The target is an RNA polymerase sigma-70 factor from Balneolaceae; the sequence shown may be one domain of it.

Target sequence: MDSISDQQFSLWAKRIRNSDEQAFKAMFDATFENFVRYAWKYTKTKDSAMDIVQESFIKLWNIRERLDPAQSLKTYFYRMVKHKSLNYLRDVKIHTEDVTEMEIADSNLSILKDDDSESSKLLEPLKRWIDELPDRQQEAFKLSRYEGLTHEEIAEVMEVSPRTVNNHIGAALNHLQERYKKYKDHN

Starting binder, a 66-residue minibinder: MSLMEEILKKVKEALKLADKQGDIEKILAVLDQYIKAFSTDDPEAREKALKKVEEILKKLEEKEKQ

Backbone model:
């Protein structure tokens, strides 16, 4: 998903706080599938991810009058979805190593492999090198690349300092750079 | 030439330059835009992806002149 602007989320938040059902529906329609993809990295099935995101929207509506106008709705909702997804995993003790983001990327990139270019040959190694990242580095990196969040937004979602996020993403990029250099030396 | 064919052409050109410069961040950025464009049938989303790849390619070409 291209990042929906923080300004758009701010406009929705103002209207939703005032019980504007049309703004709530607009946010749901615009973001539901992307939040399902986000939740799916934590859950075993797409159906569970859909349930979690639906529950998150229900909670947002129920608490709408208490939304803090100084706080980003975007990061608040990402954090809500993350927390509900982690609670789901704890309650059902589901194994998460096979999360679908990589499967979706593989499916989407298969046509590129057919074109025989050196650039298409990078896709499988890159996926593997990202999977090698420590959990926190991998989370920060994916929030930045796949969800389009700024480092400050990532800090709010991960509940760490922006400096910690910068360090995680920097370390992730250094790892990828090192693996890329080794790949080029042997290929 | 279809929109997806033009995106692929620009993606290949950008990846070639980013690879020559050893710029993993731009390699990743270009691949992101290709994945986004490929995962949708929406022509407006595809046009946006093309414009972003062209911006990345332009920056790579400017660095080559330095």
């Amino acid at each position: 998903m291209d990042s929906i602007s923080d300004q758009q989320f701010s406009l929705w938040a103002k209207r939703i706080r005032n019980s504007d059902e049309q703004a709530f529906k607009a946010m749901f329609d615009a973001t539901f599938e992307n939040f399902v993809r986000y939740a799916w990295k934590y859950t075993k099935t797409k159906d569970s991810a859909m349930d979690i995101v639906q529950e998150s929207f229900i909670k947002l509506w129920n608490i709408r009058e208490r939304l803090d106008p100084a706080q980003s709705l975007k990061t608040y909702f990402y954090r809500m979805v993350k927390h509900k997804s982690l609670n789901y995993l704890r309650d059902v003790k589901i194994h998460t190593e096979d999360v679908t983001e990589m499967e979706i990327a593989d499916s989407n990139l298969s046509i590129l492999k057919d074109d025989d270019s050196e650039s298409s040959k990078l896709l499988e190694p890159l996926k593997r090198w990202i999977d090698e990242l420590p959990d926190r580095q991998q989370e920060a990196f994916k929030l930045s690349r796949y969800e389009g969040l700024t480092h400050e937004e990532i800090a709010e979602v991960m509940e760490v300092s922006p400096r910690t996020v910068n360090n995680h993403i920097g370390a992730a990029l250094n790892h990828l750079q090192e693996r890329y250099k080794k790949y080029k030396d042997h290929n | 030439m279809s929109l997806m064919e033009e995106i692929l052409k620009k993606v290949k050109e950008a990846l070639k330059l980013a690879d020559k410069q050893g710029d993993i961040e731009k390699i990743l950025a270009v691949l992101d835009q290709y994945i986004k464009a490929f995962s949708t049938d929406d022509p407006e989303a595809r046009e946006k992806a093309l414009k972003k790849v062209e911006e990345i390619l332009k920056k790579l070409e400017e660095k080559e002149k330095q």

The structures are computed, not measured, and so are the outcomes: each verdict on binding reflects how a structure prediction model scored the modelled interface.

## Round 1: I24L

This substitution replaced Ile24, near the start of the binder's second helix, with leucine. It was strongly favored by the calculation, and L24 was carried forward in the current lead. The starting design had no reliably placed interface, so the old contacts of Ile24 are unknown. In the new model, Leu24 lay against the target's Leu176, Gln177 and Tyr180. Isoleucine and leucine are equally large and greasy, so the gain probably came from side-chain shape rather than added hydrophobicity.

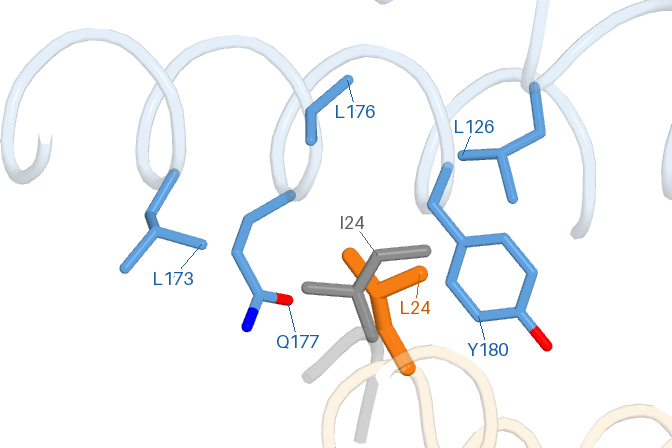
Close-up of I24L, with the old side chain in gray, the new one in orange and the target's Leu126, Leu173, Leu176, Gln177 and Tyr180 in blue. Dashes in these pictures mark polar contacts in a single prediction; a bond that most other predictions lack is treated as absent in the text.

## Round 2: E25Q

Next door on helix 2, Glu25 became glutamine, removing a negative charge. The change was predicted to be neutral, and the current lead stayed as it was. Glu25 had made only marginal contact with the target's Gln177, and Gln25 made no lasting contact at all. With so little at stake there, a small effect is unsurprising. Two contacts elsewhere also dropped out of the model: binder Leu8 with target Leu112, and binder Ile35 with target Leu109.

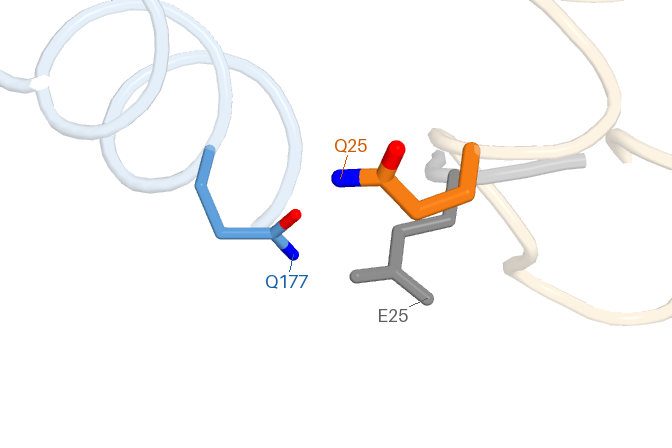
Close-up of E25Q beside the target's Gln177.

## Round 3: D41E

Asp41, in the loop after helix 2, was lengthened to glutamate with its charge kept. The calculation saw no real difference, so Asp41 remained in the current lead. Its slight contact with the target's Glu33 disappeared. Elsewhere, binder Lys12 moved its salt bridge from target Asp115 to Asp114 and left Leu112, while Ile35 again lost Leu109. Aspartate and glutamate carry the same charge, which may be why the exchange was harmless.

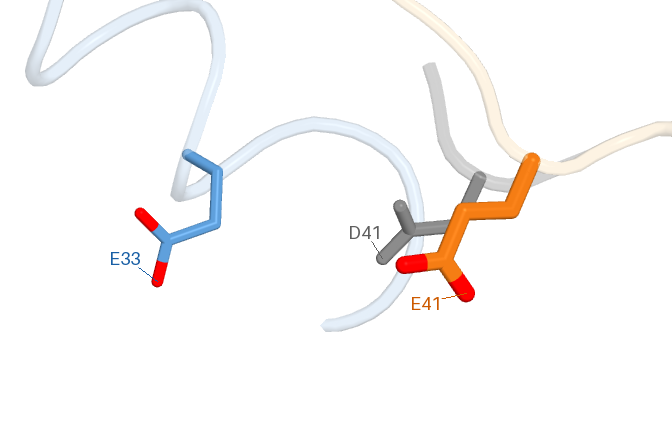
Close-up of D41E beside the target's Glu33.

## Round 4: K26M, I35V, F38K

Three helix 2 residues changed together: Lys26 to methionine, Ile35 to valine and Phe38 to lysine. As a set they were predicted to be neutral, and none was adopted. Residue 26 touched nothing steadily before or after. Ile35 had covered the target's Asn108, Leu109 and Tyr146; the smaller Val35 kept only Tyr146. Phe38 had rested on Ile111, whereas the side chain of Lys38 hydrogen-bonded to the backbone of Ser107. That polar contact may have offset some lost greasy surface, but the set cannot be separated.

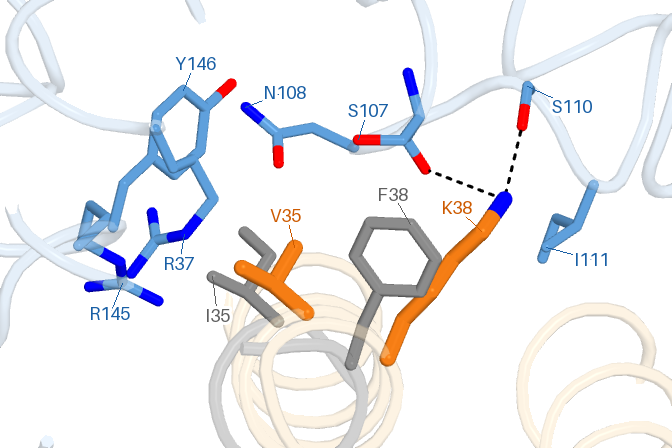
Close-up of I35V and F38K with the target's Arg37, Ser107, Asn108, Ser110, Ile111, Arg145 and Tyr146.

## Round 5: L8I, K20L, L24N

Leu8 and Lys20 on helix 1 became isoleucine and leucine, while Leu24 on helix 2 became asparagine. The trio was predicted to bind more weakly, and the current lead was retained. The binder also settled into a different pose. Residue 8 moved from the target's Leu112 to Ser119 and Ser120, and Lys20 gave up a marginal contact with Lys184. Leu24 lost its packing against Leu176, Gln177 and Tyr180, leaving a hydrogen bond from the backbone of Asn24 to Gln177. Polar asparagine probably suited that greasy patch poorly, though the blame cannot be assigned to one change.

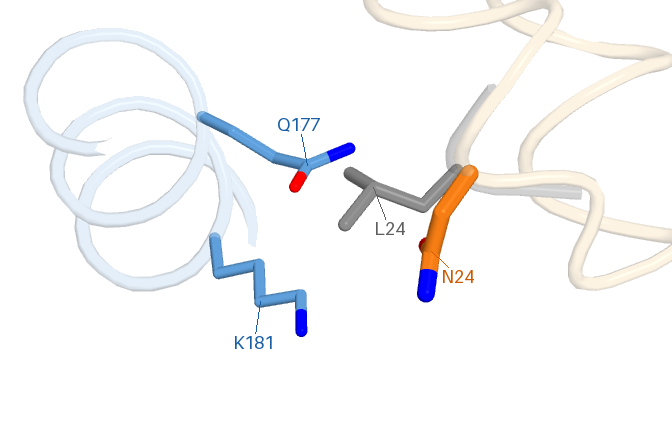
Close-up of L24N, the old binder laid onto the new pose, with the target's Gln177 and Lys181.

## Round 6: D32M

Asp32, midway along helix 2, was replaced alone by methionine. This was strongly disfavored by the calculation, and Asp32 was kept. In the current lead it formed a salt bridge with the target's Arg145 and lay against the same residue. With Met32, the model no longer gave a trustworthy interface. Methionine has no charge to pair with arginine, which is the likeliest reason for the loss.

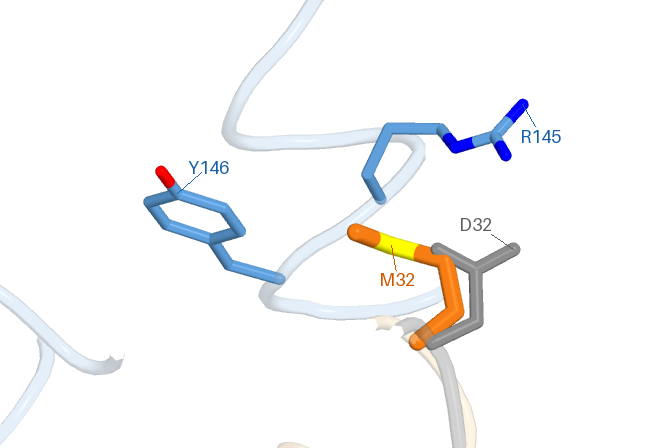
Close-up of D32M, the variant laid onto the earlier design's pose, with the target's Arg145 and Tyr146.

## Round 7: L8M, K12R, L28A

On helix 1, Leu8 became methionine and Lys12 arginine; on helix 2, Leu28 shrank to alanine. Together they were predicted to be severely harmful, and all three were dropped. Before the change, Leu8 and Lys12 both touched the target's Leu112, Lys12 also paired with Asp115, and Leu28 covered part of Arg145. Afterward, no interface could be modelled reliably. Alanine offers much less surface than leucine, which may have contributed, but the round does not isolate it.

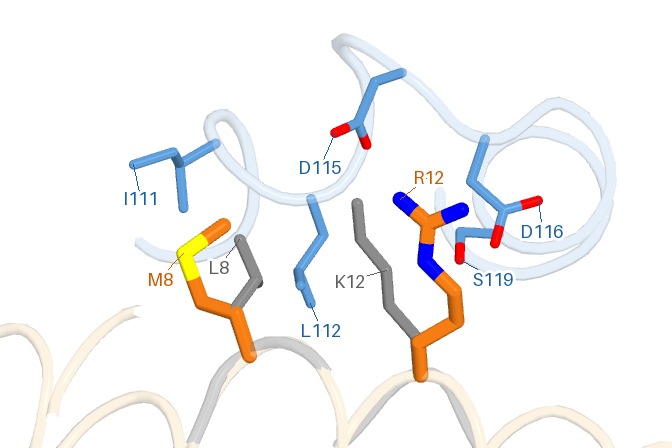
Close-up of K12R and L8M, the variant laid onto the earlier design's pose, with the target's Ile111, Leu112, Asp115, Asp116 and Ser119.

## Round 8: D19I

Near the end of helix 1, Asp19 was exchanged for isoleucine. The prediction was strongly deleterious, and the current lead kept its aspartate. Asp19 had been unusually busy: it formed a salt bridge with the target's Lys184, a hydrogen bond to Tyr180, backbone hydrogen bonds to both, and packing against Leu122. With Ile19 there was no dependable pose. Isoleucine can supply neither the charge nor the side-chain hydrogen bond, a plausible cause of the collapse.

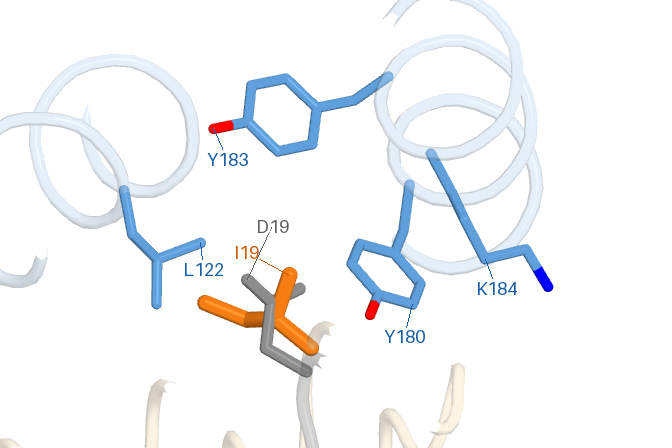
Close-up of D19I with the target's Leu122, Tyr180, Tyr183 and Lys184.

## Round 9: K12Y, D42N, K59E

Lys12 on helix 1 became tyrosine, Asp42 in the loop after helix 2 became asparagine, and Lys59 on helix 3 became glutamate. The modelled interface improved clearly, and all three substitutions entered the current lead. Lys12 had touched Leu112 and paired with Asp115; Tyr12 instead lay on Ser119, Ser120 and Leu123. Asn42 gained a backbone hydrogen bond to the target's Glu33, while residue 59 contacted nothing in either model.

The pose shifted too. Binder Ile27 and Leu31 reached Leu126, and Leu28 reached Leu176, while Leu8 lost Leu112 and Leu31 lost Leu123. Tyrosine's broad aromatic ring may have helped, but the three changes were never tested apart.

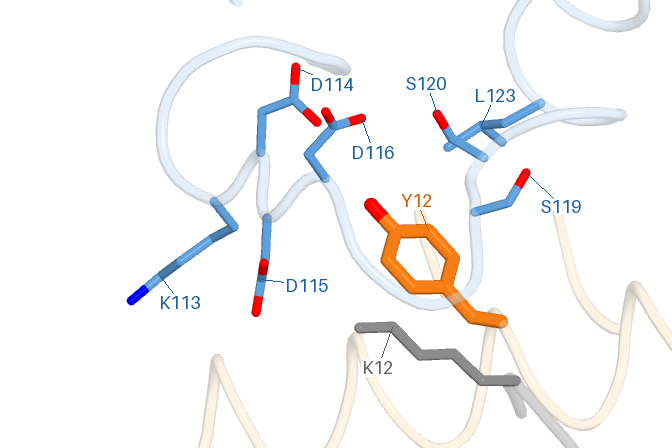
Close-up of K12Y with the target's Lys113, Asp114, Asp115, Asp116, Ser119, Ser120 and Leu123.

## Round 10: A29K, D32Q, K48Y

Ala29 and Asp32 on helix 2 became lysine and glutamine, and Lys48 on helix 3 became tyrosine. The set was strongly disfavored, so the current lead stood. Gln32 still lay against the target's Arg145 but lost the salt bridge and the contact with Tyr146. Ala29 gave up a slight touch on Arg145, while Tyr48 found Asp2. Binder Asp41 also lost its salt bridge with target Lys46. Losing negative charge opposite Arg145 is the most evident problem, although Lys29 may have added repulsion nearby.

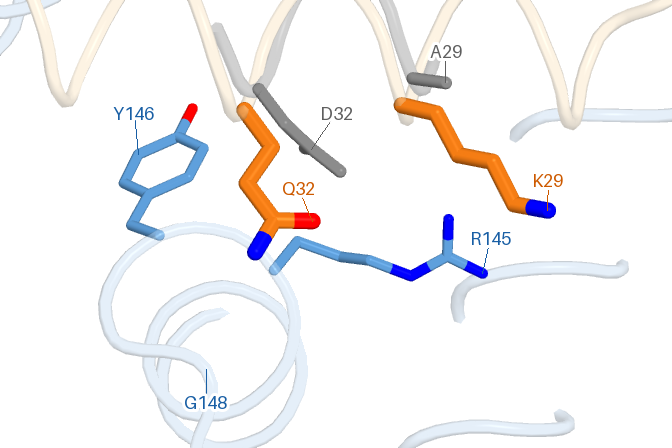
Close-up of D32Q and A29K with the target's Arg145, Tyr146 and Gly148.

## Round 11: I35T, F38R, D41R

At the end of helix 2 and in the following loop, Ile35 became threonine, while Phe38 and Asp41 both became arginine. The combination was predicted to be severely harmful and was not carried forward. Thr35 lost the target's Tyr146 and only grazed Asn108 and Leu109. Arg38 no longer covered Leu109, and Arg41 could not keep the salt bridge that Asp41 had made with Lys46. Less greasy surface and reversed charge both plausibly hurt, in unknown shares.

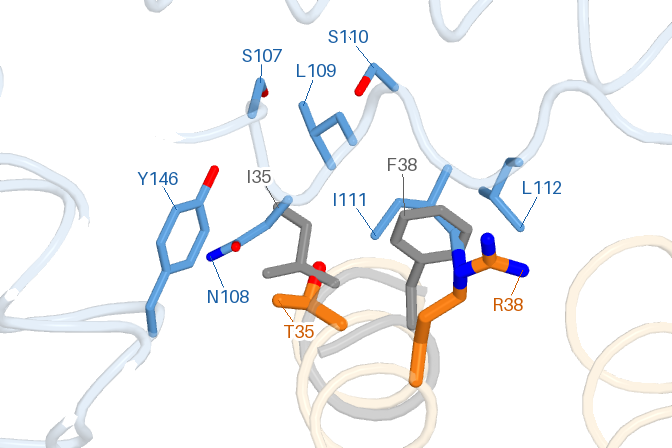
Close-up of F38R and I35T with the target's Ser107, Asn108, Leu109, Ser110, Ile111, Leu112 and Tyr146.

## Round 12: F38W

Phe38, near the end of helix 2, was enlarged to tryptophan. The variant was predicted to bind more weakly, and phenylalanine remained. Phe38 had packed against the target's Leu109. Trp38 left it for Ile111 and Lys113, and its side chain hydrogen-bonded to the backbone of Ile111. The new contacts look respectable by themselves, so they do not explain the result; tryptophan's extra bulk may simply have fitted poorly.

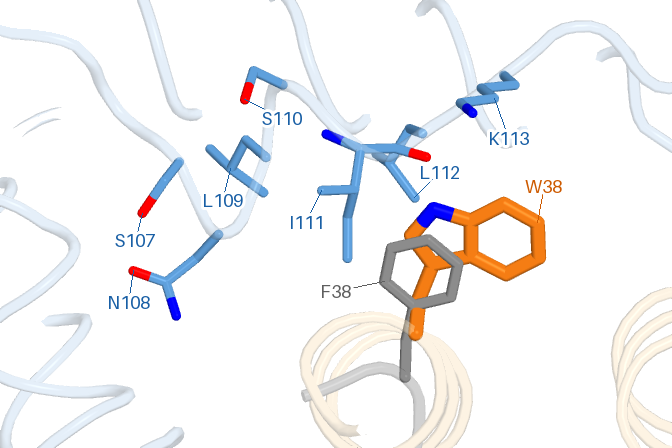
Close-up of F38W with the target's Ser107, Asn108, Leu109, Ser110, Ile111, Leu112 and Lys113.

## Round 13: L8W, I27Y, L31E

Leu8 on helix 1 became tryptophan, and on helix 2 Ile27 became tyrosine and Leu31 glutamate. The calculation strongly disfavored the trio, leaving the current lead unchanged. Leu8 had no steady contact by then, but Ile27 packed against the target's Leu122, Leu126 and Tyr180, and Leu31 against Leu126. The variant gave no reliable interface. Placing charged glutamate against leucine is a likely contributor, though not a proven one.

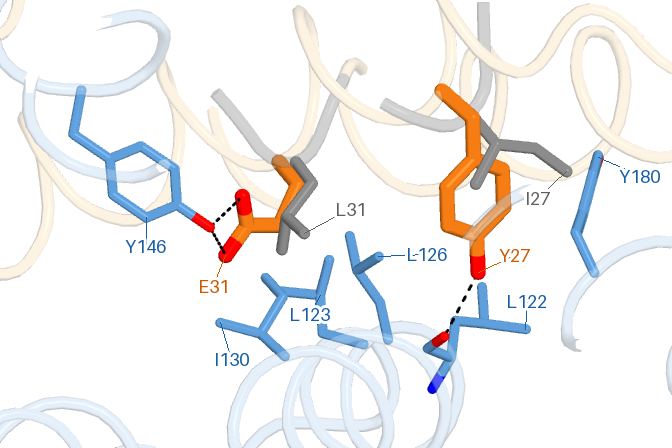
Close-up of L31E and I27Y with the target's Leu122, Leu123, Leu126, Ile130, Tyr146 and Tyr180.

## Round 14: I27A, L31I, T40K

The same two helix 2 positions changed again, Ile27 to alanine and Leu31 to isoleucine, along with Thr40 to lysine in the loop beyond. The predicted effect was again severely deleterious, and nothing was adopted. Contacts with the target's Leu122, Leu126 and Tyr180 were at stake, as was Thr40's hydrogen bond to Glu33. No interface was modelled with confidence. The small alanine probably left part of the greasy patch uncovered, but the round cannot single it out.

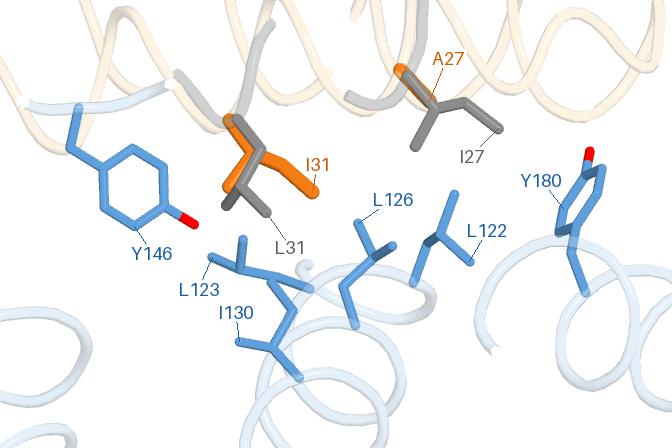
Close-up of L31I and I27A, the variant laid onto the earlier design's pose, with the target's Leu122, Leu123, Leu126, Ile130, Tyr146 and Tyr180.

## Round 15: D32S, I35L, N42H

Asp32 and Ile35 on helix 2 became serine and leucine, and Asn42 in the loop became histidine. The modelled interface deteriorated greatly, and the current lead held. Leu35 still packed against the target's Tyr146, and His42 still engaged Glu33. Ser32, however, lost the salt bridge with Arg145, keeping only a side-chain hydrogen bond to that residue's backbone. The missing charge is again the likeliest culprit, despite several new greasy contacts elsewhere.

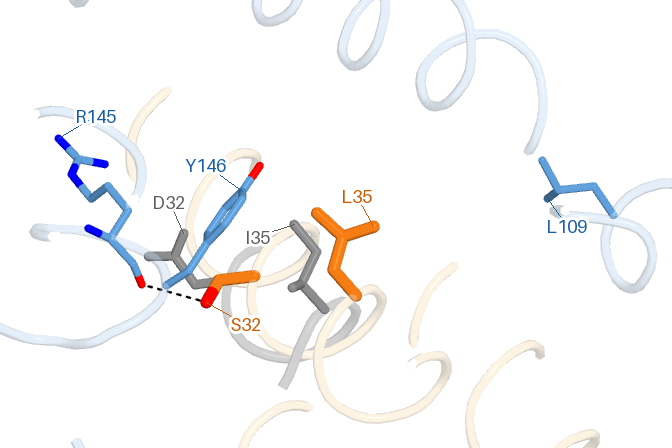
Close-up of I35L and D32S with the target's Leu109, Arg145 and Tyr146.

## Round 16: G22L

Gly22, in the loop joining helices 1 and 2, was changed to leucine. This single substitution was predicted to be severely harmful, so glycine stayed. Gly22 had only brushed the target's Tyr180, while Leu22 packed against Lys184. Meanwhile, Asp19 lost its backbone hydrogen bond to Lys184, and Lys36 lost Tyr146. A bulky side chain in this tight neighborhood may have disturbed Asp19's contacts.

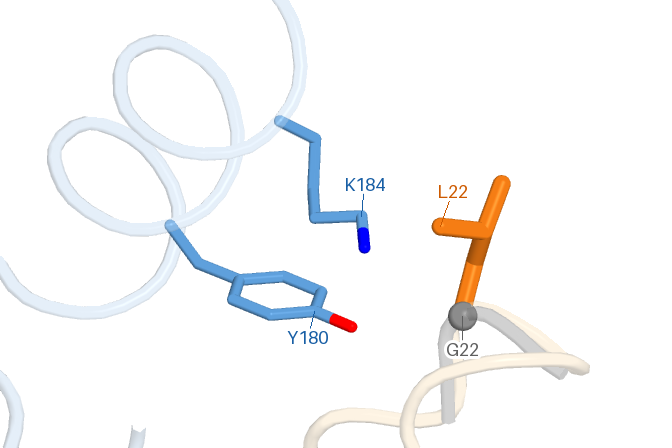
Close-up of G22L with the target's Tyr180 and Lys184.

## Round 17: K36I, F38K, N42D

Lys36 and Phe38 on helix 2 became isoleucine and lysine, and Asn42 in the loop became aspartate. The set was predicted to be neutral, and the current lead was left alone. Ile36 kept the target's Tyr146 but lost the salt bridge with Asp2. Lys38 lost Leu109, and Asp42 lost the backbone hydrogen bond to Glu33, as Thr40 lost its own bond there. The contacts alone would suggest some harm, and they do not explain why none was predicted.

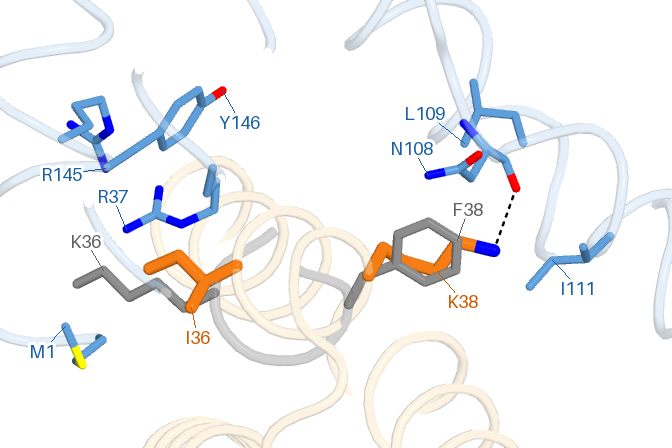
Close-up of F38K and K36I with the target's Met1, Arg37, Asn108, Leu109, Ile111, Arg145 and Tyr146.

## Round 18: L28Y

Leu28, in the middle of helix 2, was replaced by tyrosine. The change was strongly disfavored, and leucine was retained. Leu28 had packed against the target's Arg145 and Leu176; with Tyr28, no dependable interface remained. The larger, more polar side chain probably did not fit the space that leucine filled.

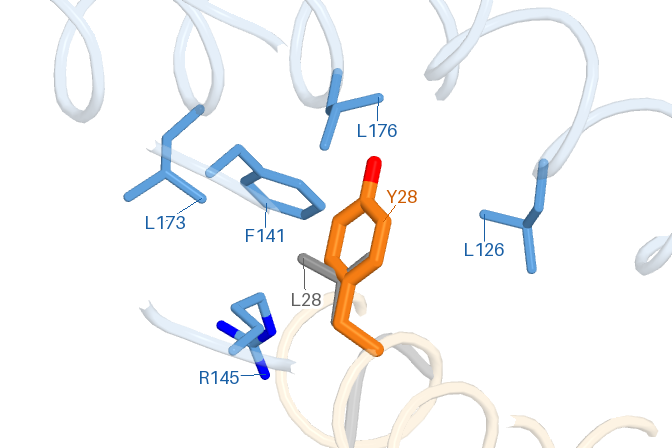
Close-up of L28Y, the variant laid onto the earlier design's pose, with the target's Leu126, Phe141, Arg145, Leu173 and Leu176.

## The final design

The overall best was the design from round 9, carrying I24L, K12Y, D42N and K59E. It was predicted to bind far more tightly than the start, with a confidently modelled interface.

Final binder: MSLMEEILKKVYEALKLADKQGDLEKILAVLDQYIKAFSTDNPEAREKALKKVEEILKELEEKEKQ

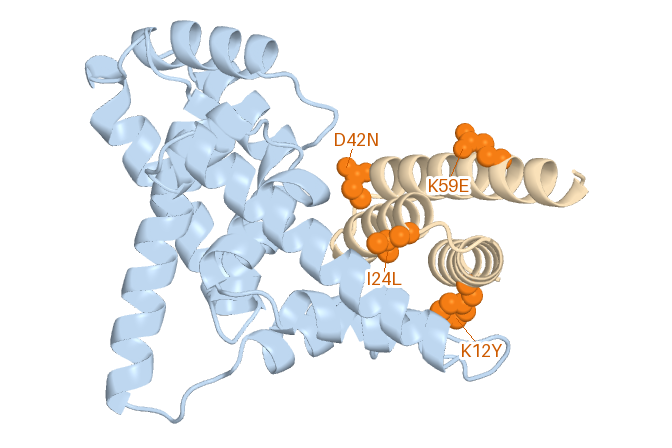
The whole final complex, with the target in pale blue, the binder in pale orange and the side chains that differ from the start as orange spheres.

## What this target wants from a binder

The predictions favor a greasy stripe along helix 2, flanked by well-placed negative charges. Leu24 and Leu28 cover the target's Leu176 and its surroundings, and single substitutions showed that the exact side chain matters: leucine far outscored isoleucine at 24, and tyrosine failed at 28. Ile27 and Leu31 face Leu122 and Leu126. Changes there did badly, but only in combinations, so their separate worth is unsettled.

Two aspartates stand out. Asp32 faces Arg145, and all three uncharged replacements did badly, methionine on its own. Asp19 meets Lys184 and Tyr180, and isoleucine could not stand in for it. Gly22 is best left small.

Tyr12, on Ser119, Ser120 and Leu123, belongs to a favorable set but was not proven alone. The end of helix 2 looks more forgiving: valine at 35, isoleucine at 36 and lysine at 38 appeared in neutral sets, though tryptophan at 38 was unfavorable. What the predictions advise against is removing the charge at 19 or 32, adding bulk at 22 or 28, and, more tentatively, putting polar or undersized side chains on the greasy stripe.